The target is a DUF7000 domain-containing protein from bacteria; DUF stands for "domain of unknown function". The sequence used here may be one domain of a longer protein.

Target sequence: MDSMNDLIREYTNQLNTGRIQEAYRGIMSFMSDLRTYLTERYPNYVTGSLYFGYMDMTYFAFSPTALRDRKLKIAIVYLHKESRFEVWLGAINRKVQAKYIEFFRLKNIGQYKLSQVSPGVDSILESILSDRPDFDNPEELKKEIERKTIEFAESVTLMLNR

The binder is an antibody Fv, a VH and a VL domain, with each chain numbered sequentially from its first residue.

Starting design, VH then VL: VH: EVKLEESGGGLVQPGGSMKLSCVASGFFSRDYSINWVRQSPEKGLEWVAEIAIWEEGSVTYYAESVKGRFTISSDKSKRSVYLQMNNLRAEDTGIYFCSLDLDYFEYWGQGTLVTVSS VL: QAVVTQESALTTSPGETVTLTCRSSTGAVTKGNLPNWVQEKPDHLFTGLIGGISNRFPGVPARFSGSLIGDKAALTITGAQTDDEAIYFCALYYDNPTVFGGGTKLTVL

Predicted starting complex, target first:
Amino acid sequence: MDSMNDLIREYTNQLNTGRIQEAYRGIMSFMSDLRTYLTERYPNYVTGSLYFGYMDMTYFAFSPTALRDRKLKIAIVYLHKESRFEVWLGAINRKVQAKYIEFFRLKNIGQYKLSQVSPGVDSILESILSDRPDFDNPEELKKEIERKTIEFAESVTLMLNR
Amino acid sequence: EVKLEESGGGLVQPGGSMKLSCVASGFFSRDYSINWVRQSPEKGLEWVAEIAIWEEGSVTYYAESVKGRFTISSDKSKRSVYLQMNNLRAEDTGIYFCSLDLDYFEYWGQGTLVTVSS
Amino acid sequence: QAVVTQESALTTSPGETVTLTCRSSTGAVTKGNLPNWVQEKPDHLFTGLIGGISNRFPGVPARFSGSLIGDKAALTITGAQTDDEAIYFCALYYDNPTVFGGGTKLTVL
């Protein structure tokens, strides 16, 4: 078992060239720009603060206001380890999560993934937005994420109404 | 340690008004619900109102027996929830609890007594 | 206008297994009703036990378990203790409102 000093030494060694810091800054800058871009274009959506995380995931809420009464929200998520963007339907708590997991189990959810209850994340449905994001082409990446997120939000809204 | 404290109960005449407060502390979740539940000998436990709170907003729900008369509100910076009760009736008499709902009704306060009597 | 029904009283002995039940007037209790169990001790000391059928809250002793049995939600106490003497409420979720049962007074003799 590695000591805490051994773990911190490895952490410090990986940071020596500054490349990890530059990549992390690039990811956060992209997420911040994406958040601003979506906020300006979709005033009828509620946009949350950017959650940076601990190099596990980075996300912000981006939800149609109609989901509020159902205690539901939508989030755009970057999974650092997987290098992937996803969109999640989530709940404010496990009570609501469990209810809607059962609701969607009985629906035709097409390509979307039905979740199970997991610690710290209240997702119900998930969809891939970008599996190999090209951060060197950020304008096209934003448009791809935007299109698929809106498609997801509209599909979820339709399924909740019927 | 999660802690809930209710206050503001007392004696009030029918048709009167009263405001209850609930202060919740000792948890870090950004998303939670506070429920008001009342207990009376005649009806047992009865759910009254809920406010669901998250970073981007809040939403309120009311039991049919109190809709239009009661208003639930919050002050997120103080982790406080309020129940404004108007046009009180004898059947509103009971011990009022706030309950923190992180997943379910996990945590309860000690209650505050509301007596509606002439 | 759902009604949630529980046994009014049950008696058990230390070391015995006892099961409390919770029935919905609308039909079989489902996962979507998120059955919740709450213990009341004197004076009005409420403690959450179980949520979402079987999820035991932190600090709740392992002798408490939740399940669905037939059309009902159930709370089972395996190896009852004298300290378990209390009133136990079931709550079922009907997409607002939440409806509480009348409570089961458990006596441990």

The target's site is rich in positive charge. R68, R70, K71, K73, R94, K95 and K99 all lie in it, on helices, a strand and a loop, with less polar spots such as V46, I92, A98 and V117 among them. The starting binder meets this surface with many acids: in VH, D31 pairs with K73, E50 with K71, D101 with K95 and D103 with R94, while D95 of VL pairs with K99. Between these salt bridges, W54 of VH lies against R68 and I92, Y104 of VH against K95, and L34 of VL against K95.

Structures and outcomes alike are computed: a model's judgement of the interface, not a laboratory assay, decides each label, and whether any of these designs really binds is unknown. Each round edits the best design so far, called the baseline.

The first round makes the edit W54F in CDR-H2 of VH. It is predicted to boost binding, so F54 joins the baseline. Tryptophan touches the target's R68 and I92; phenylalanine keeps both and also reaches K71 and K73. Nearby, R30 of VH gains a hydrogen bond to the backbone of S49. A likely reason is that the smaller aromatic ring fits better among the long basic side chains.

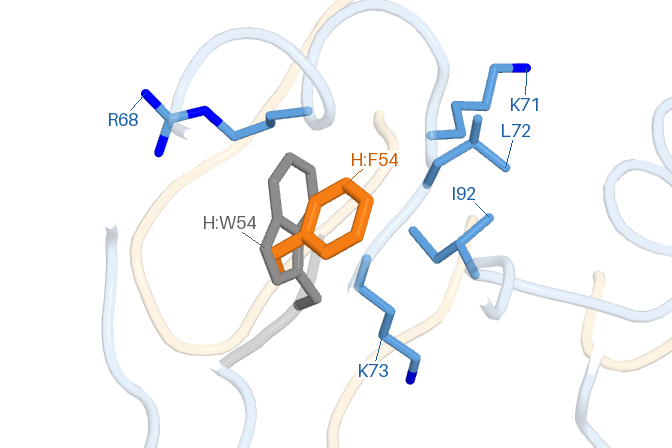
VH W54F beside target residues R68, K71, L72, K73 and I92, with the old side chain in gray, the new one in orange and the target in blue. Throughout, dashed lines are the polar contacts of just the one model drawn; the text counts only contacts that most of the models share.

Next comes Y32F, in CDR-H1 of VH. The edit is predicted to diminish binding, and the baseline stands. Tyrosine makes only slight contact with the target's I92, and so does phenylalanine. The edit removes one hydroxyl, but no contact is seen to depend on it, so the interface does not explain the loss.

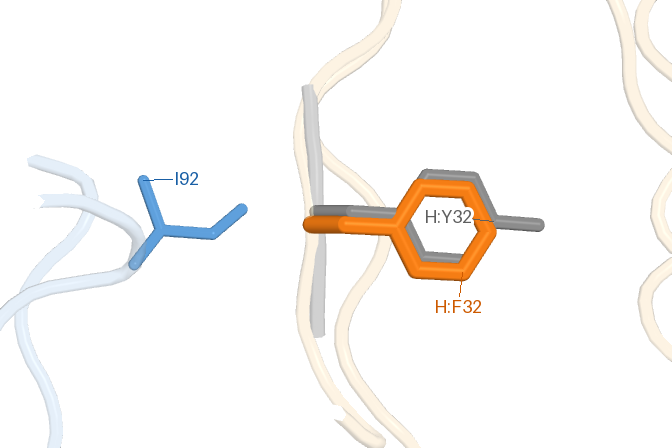
VH Y32F near target residue I92.

In CDR-H3 of VH, the edit Y104W follows. Its result is a predicted gain, and W104 enters the baseline. Tyrosine lies against R94 and K95 of the target; tryptophan keeps R94, leaves K95 and takes up V117. Around it, D101 now packs against K95 and E50 against K71. The larger aromatic surface probably suits the nonpolar V117, though the neighbors' changes may contribute.

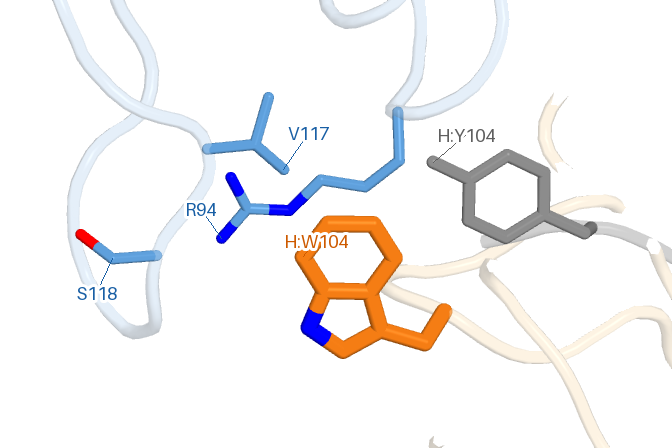
VH Y104W with target residues R94, V117 and S118, the old binder laid onto the new pose.

The light chain is edited next, with T98W in CDR-L3. Binding is predicted to diminish sharply, and the baseline is unchanged. Threonine hydrogen-bonds to the target's K95, whereas tryptophan only packs against it. On the VH side, E50 loses its packing on K71 and forms a salt bridge with K95, and F54 loses K73. Presumably so bulky a side chain disturbs the contacts around it.

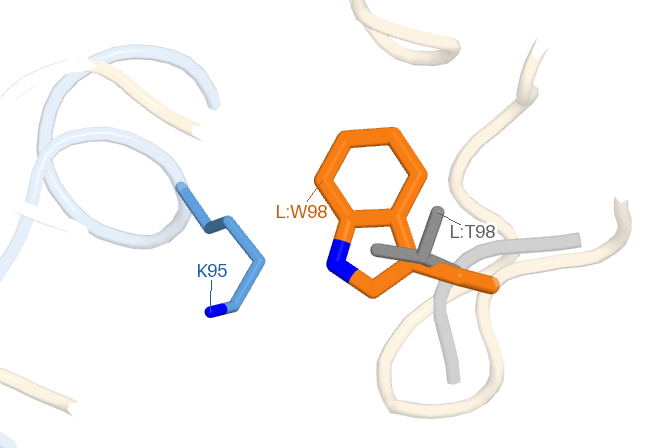
VL T98W at target residue K95, the old binder laid onto the new pose.

Position 54 of VH returns with F54V. This is a large predicted loss, and F54 stays. Valine keeps I92 but gives up R68, K71 and K73, and the whole binder shifts on the target. E50 swaps its salt bridge with K71 for one with K95, and D103 comes close to the target's D122, a like charge. Valine is probably too small, and lacks the flat ring, to hold this basic cluster.

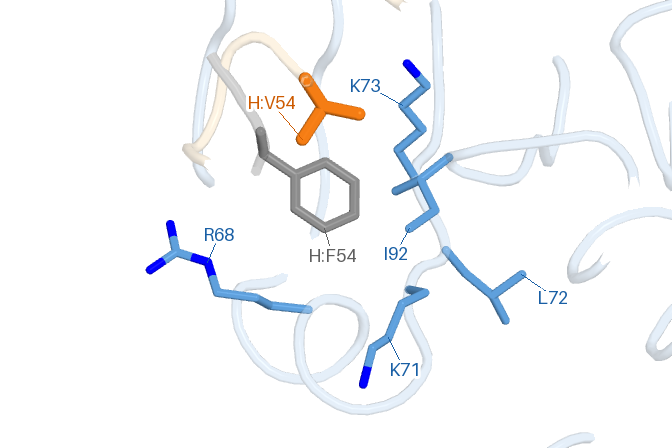
VH F54V among target residues R68, K71, L72, K73 and I92.

A52Y, also in CDR-H2 of VH, puts a large ring where a methyl group was. The model predicts weaker binding, so A52 remains. Alanine packs on the target's K71; tyrosine does too, and adds I92 and V96. Yet E50 loses both its packing and its salt bridge with K71, pairing with K95 instead, and F54 loses K73. The likely cost of the added bulk is the disturbance of its neighbors.

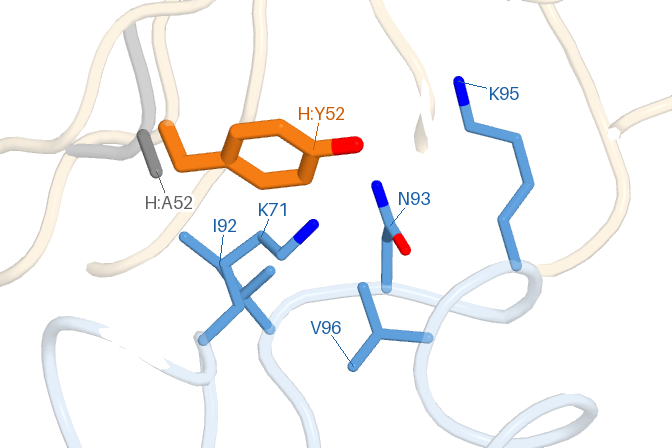
VH A52Y with target residues K71, I92, N93, K95 and V96.

In CDR-L1 of VL, L34F exchanges one nonpolar side chain for another. The edit is predicted to boost binding, and F34 becomes part of the baseline. Leucine and phenylalanine touch the same two target residues, R94 and K95. The difference may lie in the aromatic ring, which can sit favorably against positively charged side chains. Across the interface, E56 of VH also regains contact with V46.

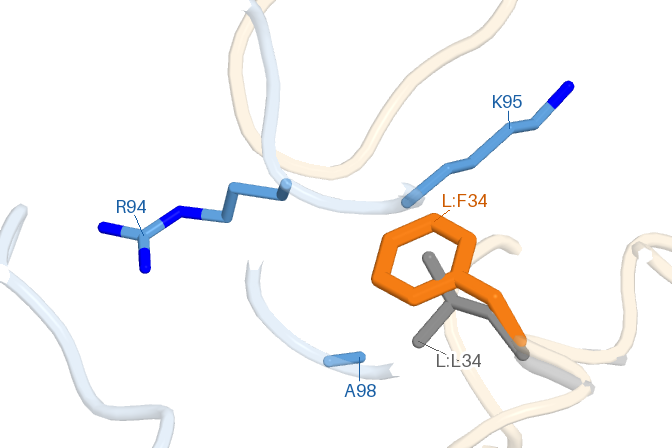
VL L34F against target residues R94, K95 and A98.

E106R reverses a charge in CDR-H3 of VH. Predicted binding falls steeply, and E106 is kept. The glutamate forms a salt bridge with the target's K95; the arginine finds no lasting partner there. D103 also loses its salt bridge with R94, and D101 its packing on K95. A positive side chain facing a positive patch is expected to be repelled, which fits this result.

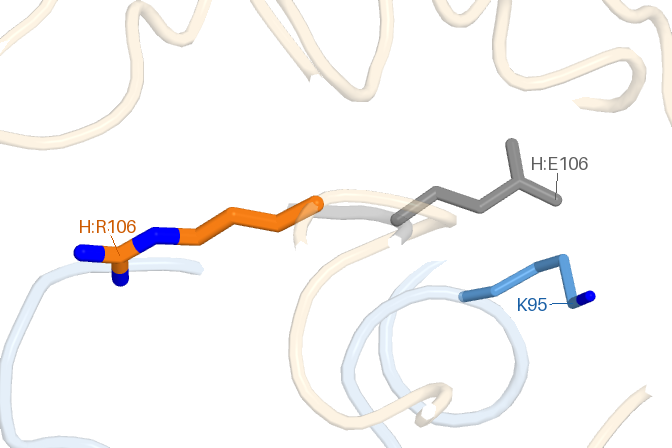
VH E106R near target residue K95.

S58W, in CDR-H2 of VH, trades a small polar side chain for the largest one. Predicted binding is essentially unchanged, and the baseline keeps S58. Both serine and tryptophan only graze the target's R68. The new ring apparently lies mostly outside the interface, so its size brings neither profit nor harm.

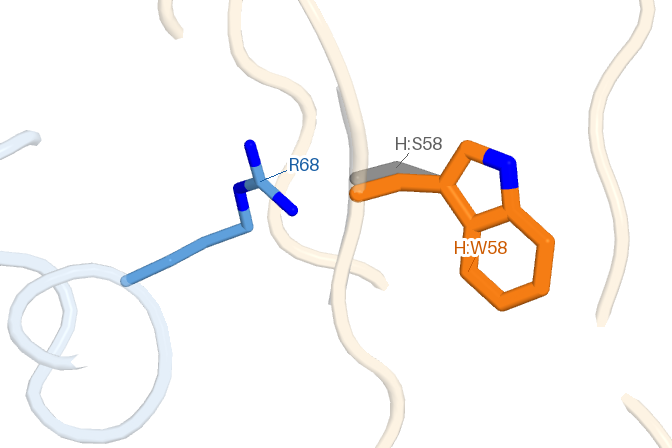
VH S58W beside target residue R68.

K31Y, in CDR-L1 of VL, removes a positive charge and adds a ring. The prediction shows no real change, so K31 stays. Lysine hardly meets A98 of the target, while tyrosine packs on A98 and V117, and the neighboring T30 and G32 gain hydrogen bonds to E102. Against that, E106 of VH loses its salt bridge with K95, and Y93 of VL its contact with V96. The gains and losses seem to offset each other.

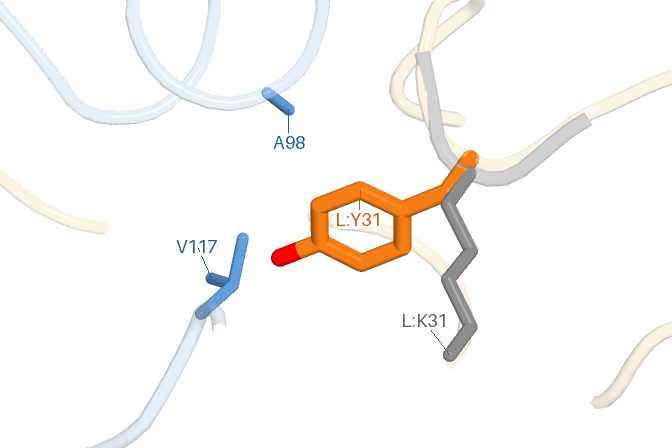
VL K31Y with target residues A98 and V117.

Position 32 of VH is revisited with Y32L. This time the predicted effect is neutral, and Y32 is retained. Leucine, like tyrosine, makes only slight contact with I92. Since leucine also lacks the hydroxyl, its absence alone cannot account for the loss seen with phenylalanine. The contacts leave the difference between the two edits unexplained.

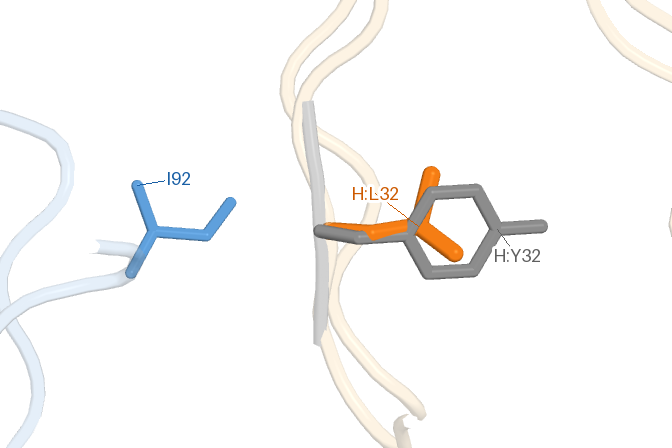
VH Y32L near target residue I92.

F54D places an acid at position 54 of VH, amid the target's basic residues. It brings a severe predicted loss, and F54 stays once more. Aspartate does form a salt bridge with R68, but the packing on K71, K73 and I92 goes. R30 also loses its hydrogen bond to the backbone of S49. One new charge pair apparently does not repay the lost aromatic surface, in line with the valine result.

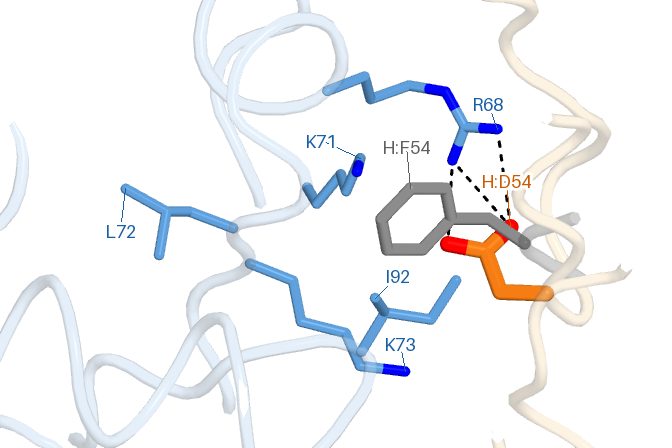
VH F54D among target residues R68, K71, L72, K73 and I92.

W104Y restores the starting tyrosine in CDR-H3 of VH, now with F34 present in VL. Predicted binding holds level, and the baseline keeps W104. Tryptophan packs on R94, V117, S118 and P119 of the target; tyrosine retains R94 and V117 only. Either aromatic seems able to serve here, so the advantage seen earlier for tryptophan may depend on the rest of the design.

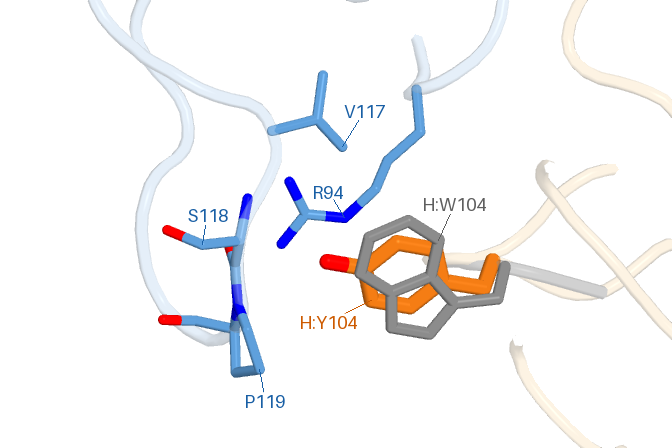
VH W104Y with target residues R94, V117, S118 and P119.

G32L, in CDR-L1 of VL, adds a nonpolar side chain where there was none. A large predicted loss follows, and G32 is kept. Glycine lies lightly against K95, A98, K99 and E102; leucine packs on E102. In VH, D101 loses its packing on K95, and W104 moves from V117 toward K95. A greasy side chain against a charged glutamate is a poor match, and its bulk may also disturb the neighbors.

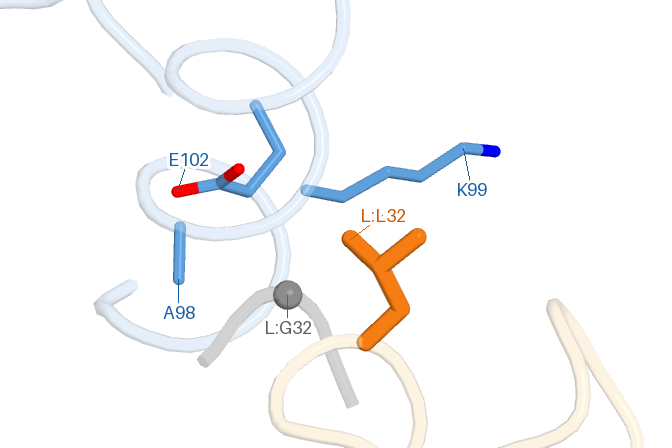
VL G32L with target residues A98, K99 and E102.

D101G strips the side chain from an acid in CDR-H3 of VH. Predicted binding drops heavily, and D101 remains. Aspartate packs on the target's K95 and forms a salt bridge with it; glycine merely brushes N93. W104 also leaves R94, V117 and S118 for K95. Losing a negative charge opposite a lysine is a plausible main cause.

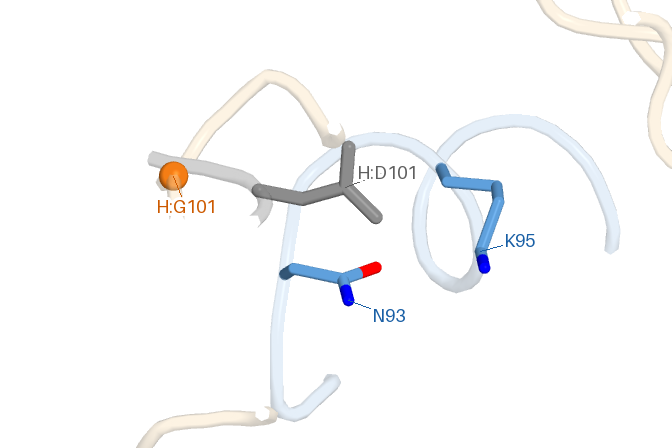
VH D101G near target residues N93 and K95.

S33N, in CDR-H1 of VH, replaces one small polar side chain with a somewhat larger one. It is predicted to diminish binding, and S33 stays in the baseline. Both residues only skim K71, I92 and N93. The one recorded change is that E50 loses its packing on K71. The extra size may be responsible, but the contacts give little to go on.

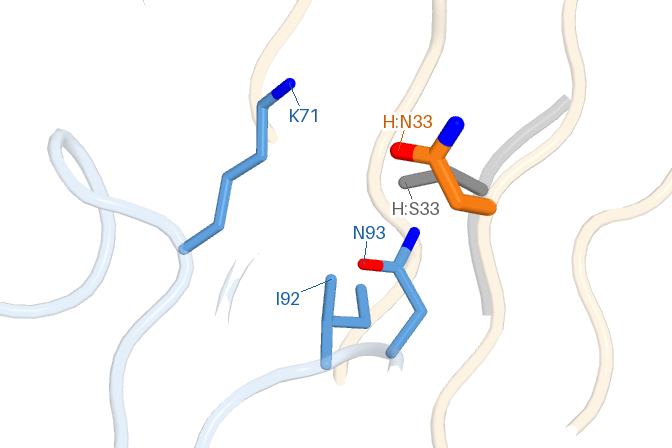
VH S33N with target residues K71, I92 and N93.

The overall best is therefore the starting design with W54F and Y104W in VH and L34F in VL, predicted to bind far better than the start.

Best design, VH then VL: VH: EVKLEESGGGLVQPGGSMKLSCVASGFFSRDYSINWVRQSPEKGLEWVAEIAIFEEGSVTYYAESVKGRFTISSDKSKRSVYLQMNNLRAEDTGIYFCSLDLDWFEYWGQGTLVTVSS VL: QAVVTQESALTTSPGETVTLTCRSSTGAVTKGNFPNWVQEKPDHLFTGLIGGISNRFPGVPARFSGSLIGDKAALTITGAQTDDEAIYFCALYYDNPTVFGGGTKLTVL

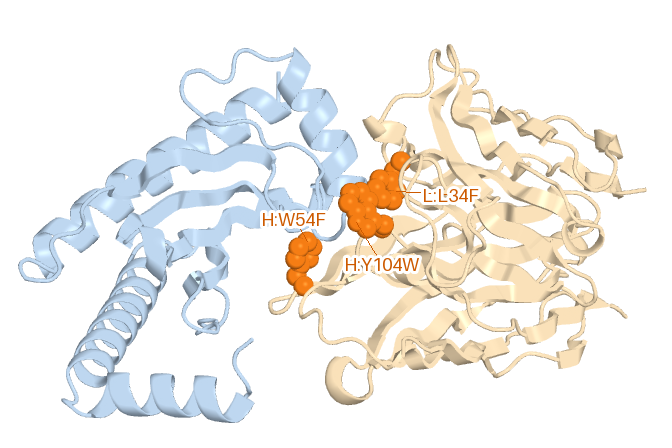
The whole complex, target in pale blue and binder in pale orange, with the side chains that differ from the start, VH F54 and W104 and VL F34, as orange spheres.

What this target wants, as far as the predictions favor it, is a binder that combines acids with aromatic rings. In VH, D101 and E106 both face K95, and removing the first or reversing the second costs a great deal. D31, E50 and D103 of VH and D95 of VL make similar pairs with K73, K71, R94 and K99, though none of these was itself edited. Position 54 of VH wants an aromatic side chain among R68, K71, K73 and I92: phenylalanine is favored over tryptophan, while valine and aspartate both fare badly. Position 104 of VH suits an aromatic near R94 and V117, with the choice between tryptophan and tyrosine unsettled. At position 34 of VL, phenylalanine is preferred to leucine against R94 and K95.

Other positions call for restraint. Larger side chains are disfavored at A52 and S33 of VH, and strongly so at G32 and T98 of VL, although only one replacement was tried at each. S58 of VH and K31 of VL tolerate the single edit made there, and Y32 of VH gives no clear rule. The things to avoid are a positive charge facing the basic patch, bulk that disturbs working salt bridges, and giving up broad aromatic packing for a single new charge pair.